Student: A tryptophan on one helix of the site meets a tryptophan from the binder. What surrounds that pair?

The target is TnpV protein from Eubacteriales, possibly just one domain of it: MRLSYGYRPLRRDYLREYKPGLWMVLVNSGKLADHLKGIERMAEQRVDTLLPQLMKAAGVTEELKARDQMAWVGLVNYCWARADEIILADLVYA

The starting design is a 63-residue minibinder: SLEQILAMLDAWARIERLNRRLLGKRRAAGAPPEELARLRRSVEEAKEQIEYLIRRYEEEVSQ

Folding the sequences together gives this model.
């Protein structure tokens, strides 16, 4: 399993398609890789902080897992989708 | 169902990745051995569940 959350290629594709001016400036200045790595690092740090907070608030616990595994699965996936949505909106597709 | 198995795989993959990343950060920060051991156990649990669920998925598609 990769340790990354996959945000770098998403940012690259977003810039290329929706921000062609910034894309050209970054490519021509040789700074594209640094930009993508910076966005990736920031996004990953925010997911690492936000996801546990959302899971705690939603009641994702060992007790729930033991009592109702499919509910636990649903909440984990919901919290991931929520965190991902926030990070995409705030950083990756900004 | 196959949909349920895939949902379980998604959840465990997300838990595994989060805990592996946290383990690395806590180890670099000098976290207590019992905290690191707890994180390692969580990662191993997720890996075991993922391996089991992949087998369950393959059994279901074979029927």
């Amino acid at each position: 399993m990769r340790l990354s959350y996959g945000y770098r290629p998403l940012r690259r594709d977003y810039l290329r398609e929706y921000k062609p001016g910034l894309w050209m400036v970054l490519v021509n200045s040789g700074k594209l890789a640094d930009h993508l790595k910076g966005i990736e690092r920031m996004a990953e740090q925010r997911v690492d902080t936000l996801l546990p907070q959302l899971m705690k608030a939603a009641g994702v616990t060992e007790e729930l897992k033991a009592r109702d595994q499919m509910a636990w699965v649903g909440l984990v996936n919901y919290c991931w989708a929520r965190a991902d949505e926030i990070i995409l909106a705030d950083l990756v597709y900004a | 169902s196959l949909e349920q198995i895939l949902a379980m795989l998604d959840a465990w993959a997300r838990i595994e990745r989060l805990n592996r990343r946290l383990l690395g950060k806590r180890r670099a920060a000098g976290a207590p051995p019992e905290e690191l051991a707890r994180l390692r156990r969580s990662v191993e649990e997720a890996k075991e569940q993922i391996e089991y669920l992949i087998r369950r998925y393959e059994e279901e598609v074979s029927q």

Tutor: That is target W72, against binder W12. Around it the target offers nonpolar M55, M70, V73 and V76, and farther along, acidic E44 and D48 beside a loop carrying L3, S4 and Y5. The binder's first helix runs along this surface. All structures and outcomes here are a model's predictions, plausible but unverified by experiment.

Student: Taking the starting design as the parent, the best so far, what does R21H do?

Tutor: Predicted binding is greatly reduced. Binder R21 forms salt bridges with target E44 and D48, rests against L3 and Y5, and hydrogen-bonds to the L3 backbone. Histidine, shorter and mostly neutral, only touches D48. Binder R17 picks up E44, apparently too little to compensate.

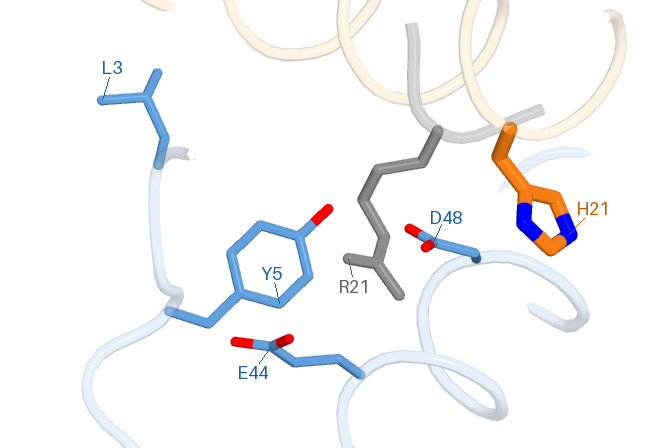
R21H beside target L3, Y5, E44 and D48, with the old side chain gray, the new one orange and target residues blue. Dashes in these pictures mark polar contacts in a single prediction; the discussion ignores those that don't recur across predictions.

Student: And A11N+R20G?

Tutor: This candidate ranks far lower. Binder A11 nestles against target V73 and V76, and R20 lies on target L3. Neither replacement keeps a steady contact, and the binder sits differently. Asparagine may suit the valines poorly and glycine may loosen the helix, but their effects can't be separated.

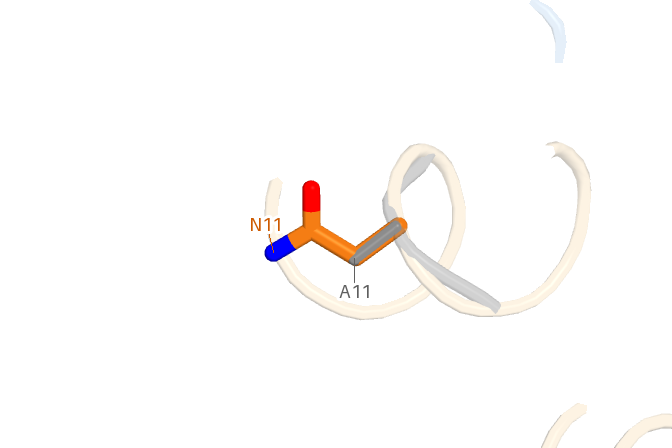
A11N, with the old binder laid onto the new pose and no target residue near enough to draw.

Student: What about L18F?

Tutor: It is predicted to bind much worse. Binder L18 fits against target L51 and P52. Phenylalanine also reaches V47, D48 and W80, but binder I15 loses target M55 and R21 loses its backbone hydrogen bond. The ring probably nudges the helix out of place.

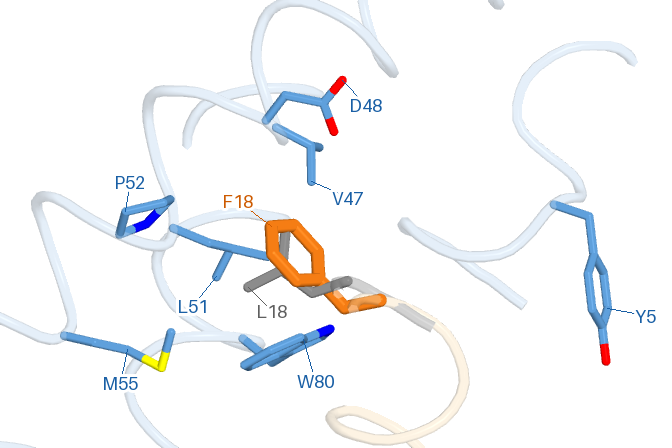
L18F among target V47, D48, L51, P52 and W80.

Student: How does L18W compare with the parent?

Tutor: Predicted affinity is far lower, and the binder has no reliable placement. The space by target L51 and P52 likely accommodates leucine better than a broad, rigid ring.

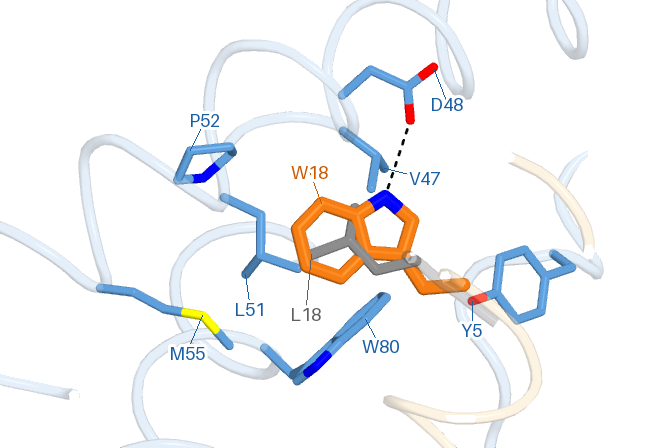
L18W near target L51, P52, M55 and W80.

Student: What happens with R21N?

Tutor: It is expected to be a weaker binder. Asparagine only grazes target Y5 and D48, lacking arginine's reach and charge, and binder K25 also loses its salt bridge to D48.

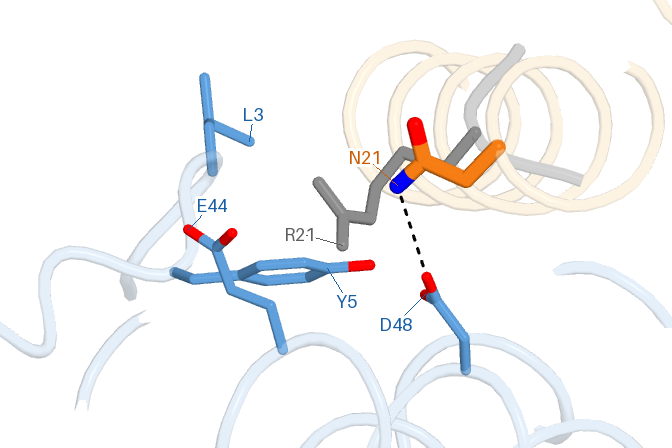
R21N with target L3, Y5, E44 and D48.

Student: And A13S+R21H?

Tutor: The pair ranks lower than the parent, though less severely than R21H alone. Histidine again gives up the salt bridges and touches just target D48. Binder position 13 has no steady contact as either residue, so contacts don't explain the smaller drop.

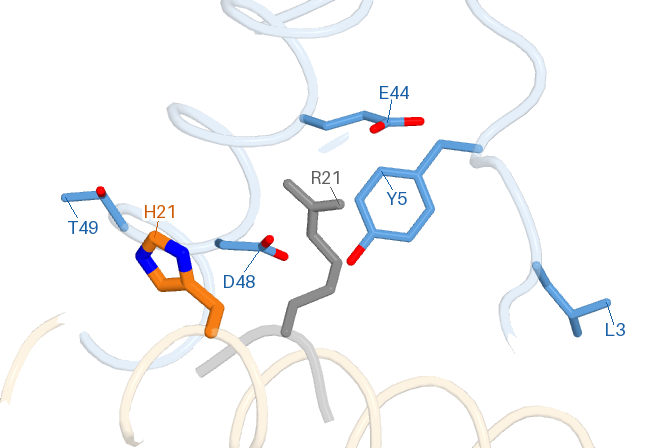
R21H in the A13S+R21H candidate, with target L3, Y5, E44 and D48.

Student: What does R21K give?

Tutor: Much lower predicted affinity. Lysine keeps the charge but ends up near target R2, another positive residue, instead of bridging E44 and D48. Binder L18 also slips off target L51. Arginine's flat tip, with its several hydrogen-bond donors, seems to supply something charge alone cannot.

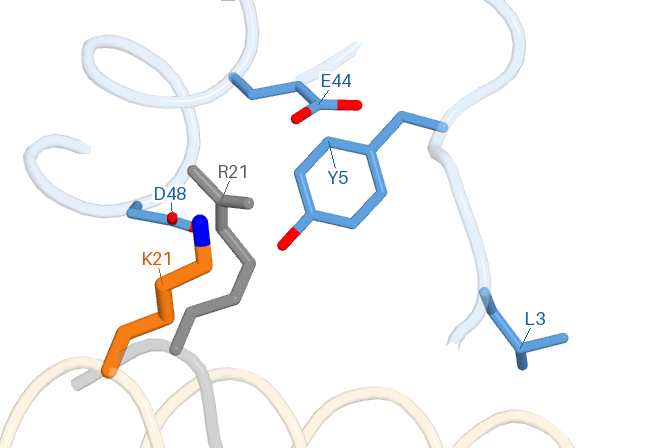
R21K with target L3, Y5, E44 and D48.

Student: How does A7Q fare?

Tutor: Predicted binding is essentially unchanged. Binder position 7 hydrogen-bonds to target N77 through its backbone, which glutamine does just as alanine does. The parent keeps A7.

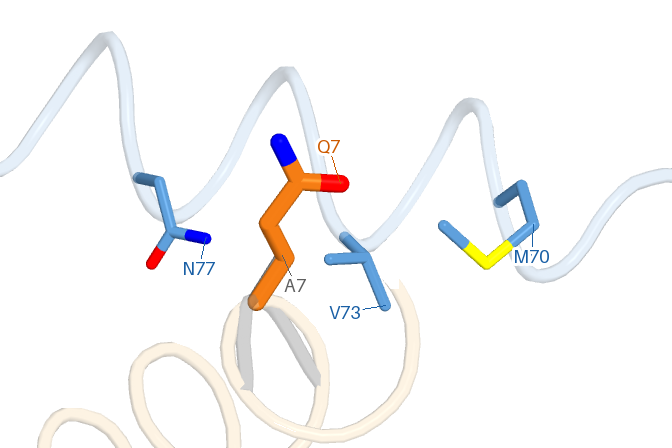
A7Q near target M70, V73 and N77.

Student: What about E45P, on the binder's second helix?

Tutor: It ranks about level with the parent, which stays. Binder E45 forms a salt bridge with target K65 but also lies near negatively charged E62. Proline has neither interaction, so losing an attraction and a repulsion may roughly cancel out.

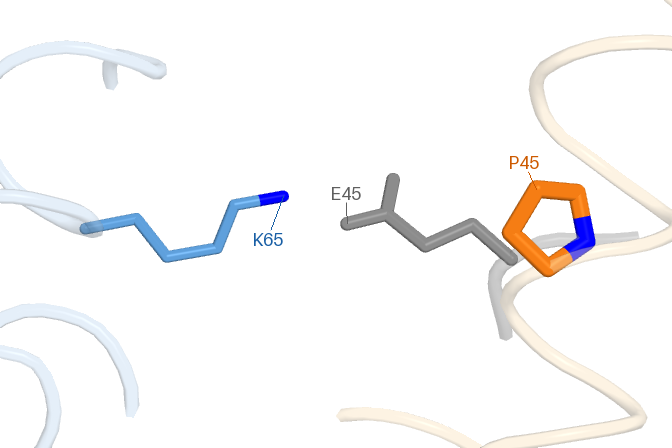
E45P near target K65.

Student: And W12Q+E45N?

Tutor: Predicted binding is sharply reduced, with no dependable pose. Binder W12 covers target W72 and K65, and glutamine cannot offer that aromatic surface. Since proline is tolerated at 45, W12Q is the likelier cause, but it isn't tested alone.

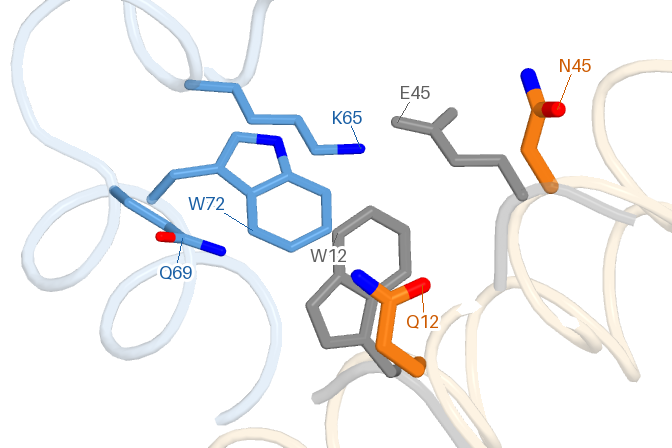
W12Q+E45N with target K65, Q69 and W72.

Student: What comes of R17V+R21H?

Tutor: It is predicted to bind better, and becomes the parent. Binder R17 lay along target L3 and Y5 and hydrogen-bonded to the S4 backbone; valine sits against S4 and Y5. H21 now hydrogen-bonds to target D48 and the L3 backbone while touching Y5 and E44. R21H alone ranks far lower, so valine makes the difference in this pairing, perhaps by letting the loop settle close enough for the shorter histidine.

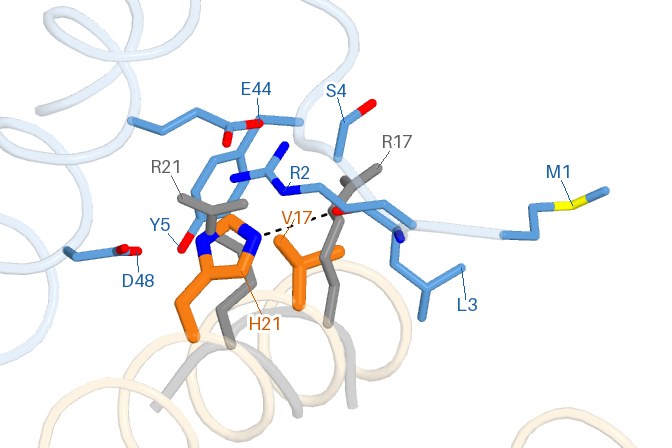
R17V+R21H with target L3, S4, Y5, E44 and D48.

Student: From that parent, what does A11M+R14A do?

Tutor: The candidate is expected to be a much weaker binder, and no convincing pose emerges. Methionine may crowd target V73 and V76, while alanine removes the long side chain that binder R14 lays on target W80. Either or both could be responsible.

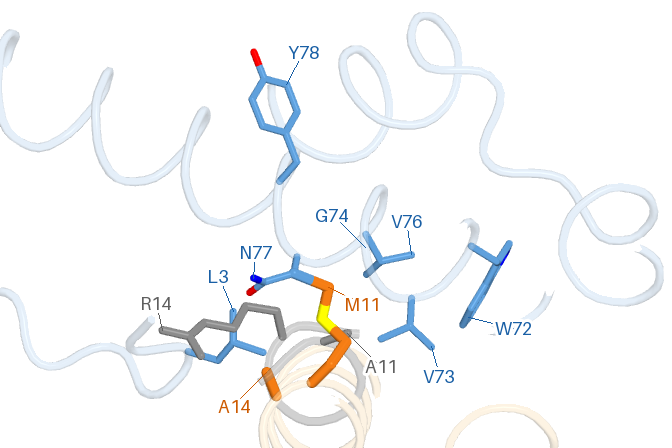
A11M+R14A near target W72, V73, V76 and N77.

Student: And A11H by itself?

Tutor: It ranks far lower, again without a trustworthy pose. Binder A11 lies close against the target's valines, with its backbone hydrogen-bonded to N77. Every candidate with a larger residue here fares badly, which suggests there is little room to spare.

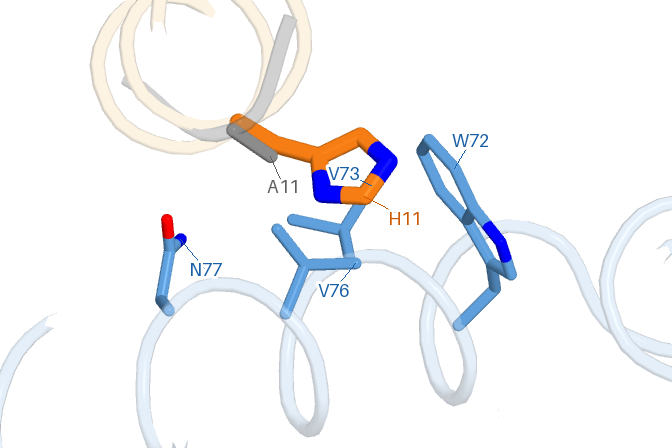
A11H laid onto the earlier design's pose, with target W72, V73, V76 and N77.

Student: What about A13S alone?

Tutor: Predicted binding is improved, and S13 is carried forward. Neither alanine nor serine steadily touches the target, so the contacts leave this gain unexplained.

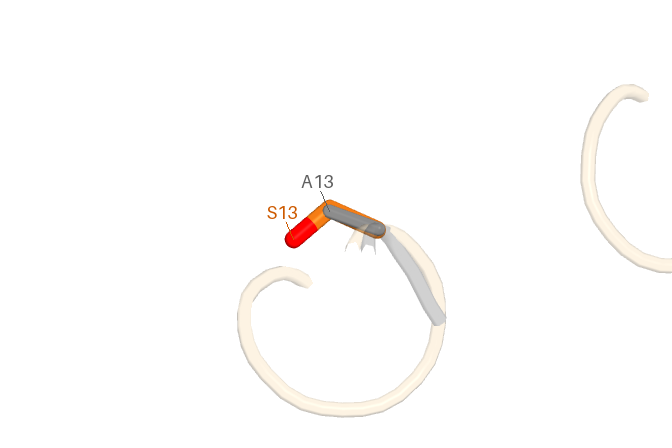
A13S, with no target residue close enough to draw.

Student: How does E58R do?

Tutor: Predicted affinity is higher, making this the new parent. Binder position 58, on the second helix, is out of contact before and after. Elsewhere, binder R20 shifts toward target R2, despite their like charges, and hydrogen-bonds to the L3 backbone as H21 lets go of it. Any benefit from the charge reversal seems indirect, and its cause is unclear.

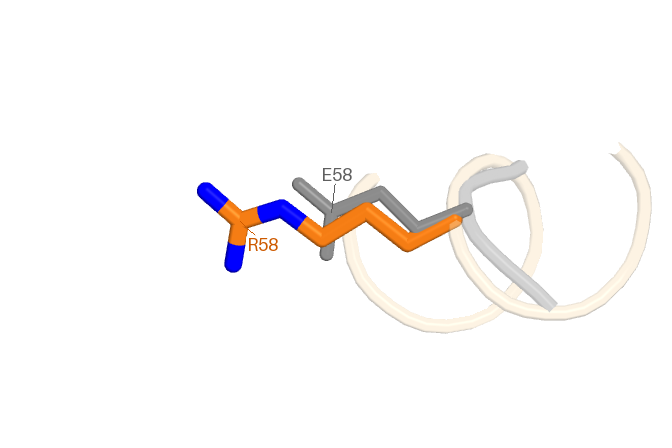
E58R, with no target residue within drawing range.

Student: What if position 21 goes back, with H21R?

Tutor: It is predicted to bind worse. Arginine regains its salt bridges with target E44 and D48, yet binder V17 loses target L3 and S4, and R20 leaves target R2. The longer side chain may hold the loop away from valine. The preferred residue at 21 appears to depend on its neighbor at 17.

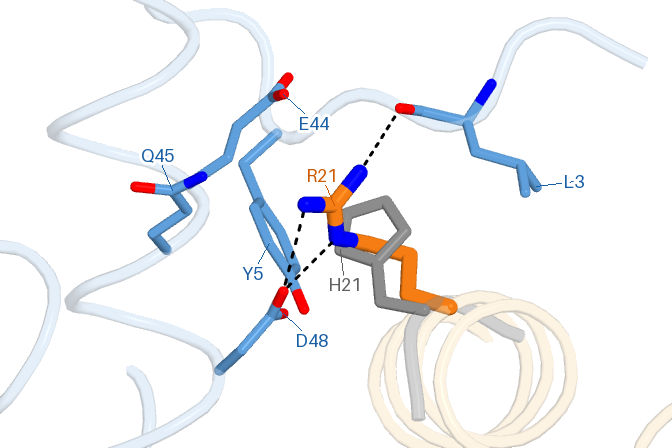
H21R with target L3, Y5, E44 and D48.

Student: And E45F?

Tutor: Predicted binding is greatly reduced, and the binder's placement becomes uncertain. Losing the salt bridge to target K65 seems an insufficient reason, since proline loses it harmlessly in the starting design. A bulky ring may fit badly at this charged edge.

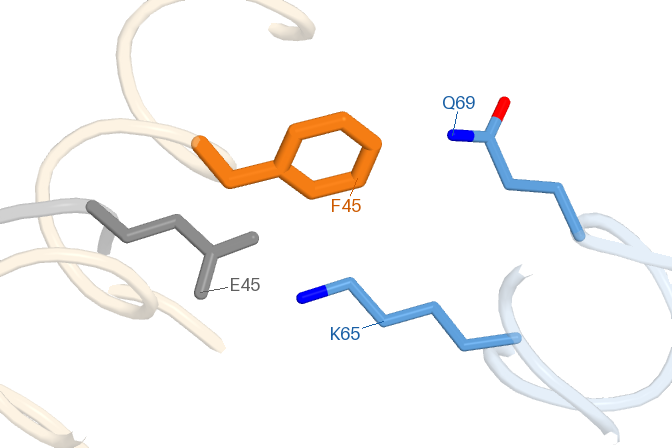
E45F near target K65 and Q69.

Student: What does L18K do?

Tutor: It ranks far lower, with no reliable pose. Binder L18 now touches target D48 as well as L51 and P52. Lysine could in principle pair with D48, but probably brings its charge into a mostly nonpolar spot. Like the two aromatic replacements, it fails to match leucine's compact, greasy shape.

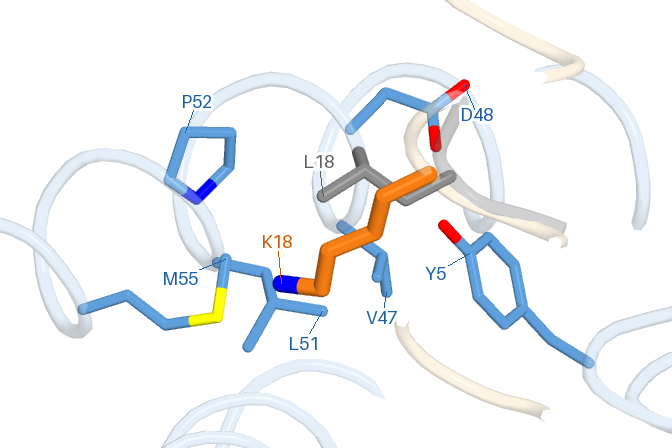
L18K laid onto the earlier design's pose, with target V47, D48, L51 and P52.

Student: Which design comes out best overall?

Tutor: The one carrying A13S+R17V+R21H+E58R. It is predicted to bind far better than the start, and its interface is modelled with confidence.

Its sequence is: SLEQILAMLDAWSRIEVLNRHLLGKRRAAGAPPEELARLRRSVEEAKEQIEYLIRRYREEVSQ

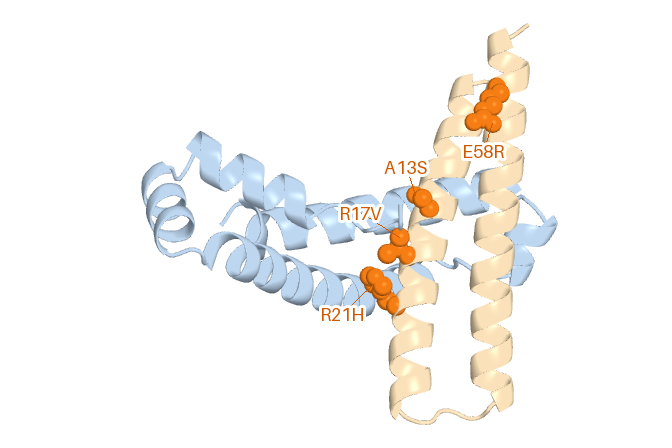
The whole final complex, with the target pale blue, the binder pale orange and side chains that differ from the start as orange spheres.

Student: So what does this target want from a binder?

Tutor: The predictions favor a helix with a closely fitted nonpolar face. That means a small residue at binder position 11 against target V73 and V76, and leucine at 18 against L51 and P52. The best design also keeps binder W12 on target W72, R14 on W80, M8 on M70 and V73, and I15 on M55, W72 and V76, though none of these is tested singly.

By the target's loop and acidic patch, they favor binder V17 together with H21, which hydrogen-bonds to target D48. With arginine at 17, arginine is the preferred partner at 21. Binder S13 and R58 are favored without touching the target, and position 7 accepts alanine or glutamine.

The predictions argue against larger residues at 11, aromatic rings or lysine at 18, lysine or asparagine at 21 alongside R17, and phenylalanine at 45. On this surface, a close fit appears to count for more than added contacts or salt bridges.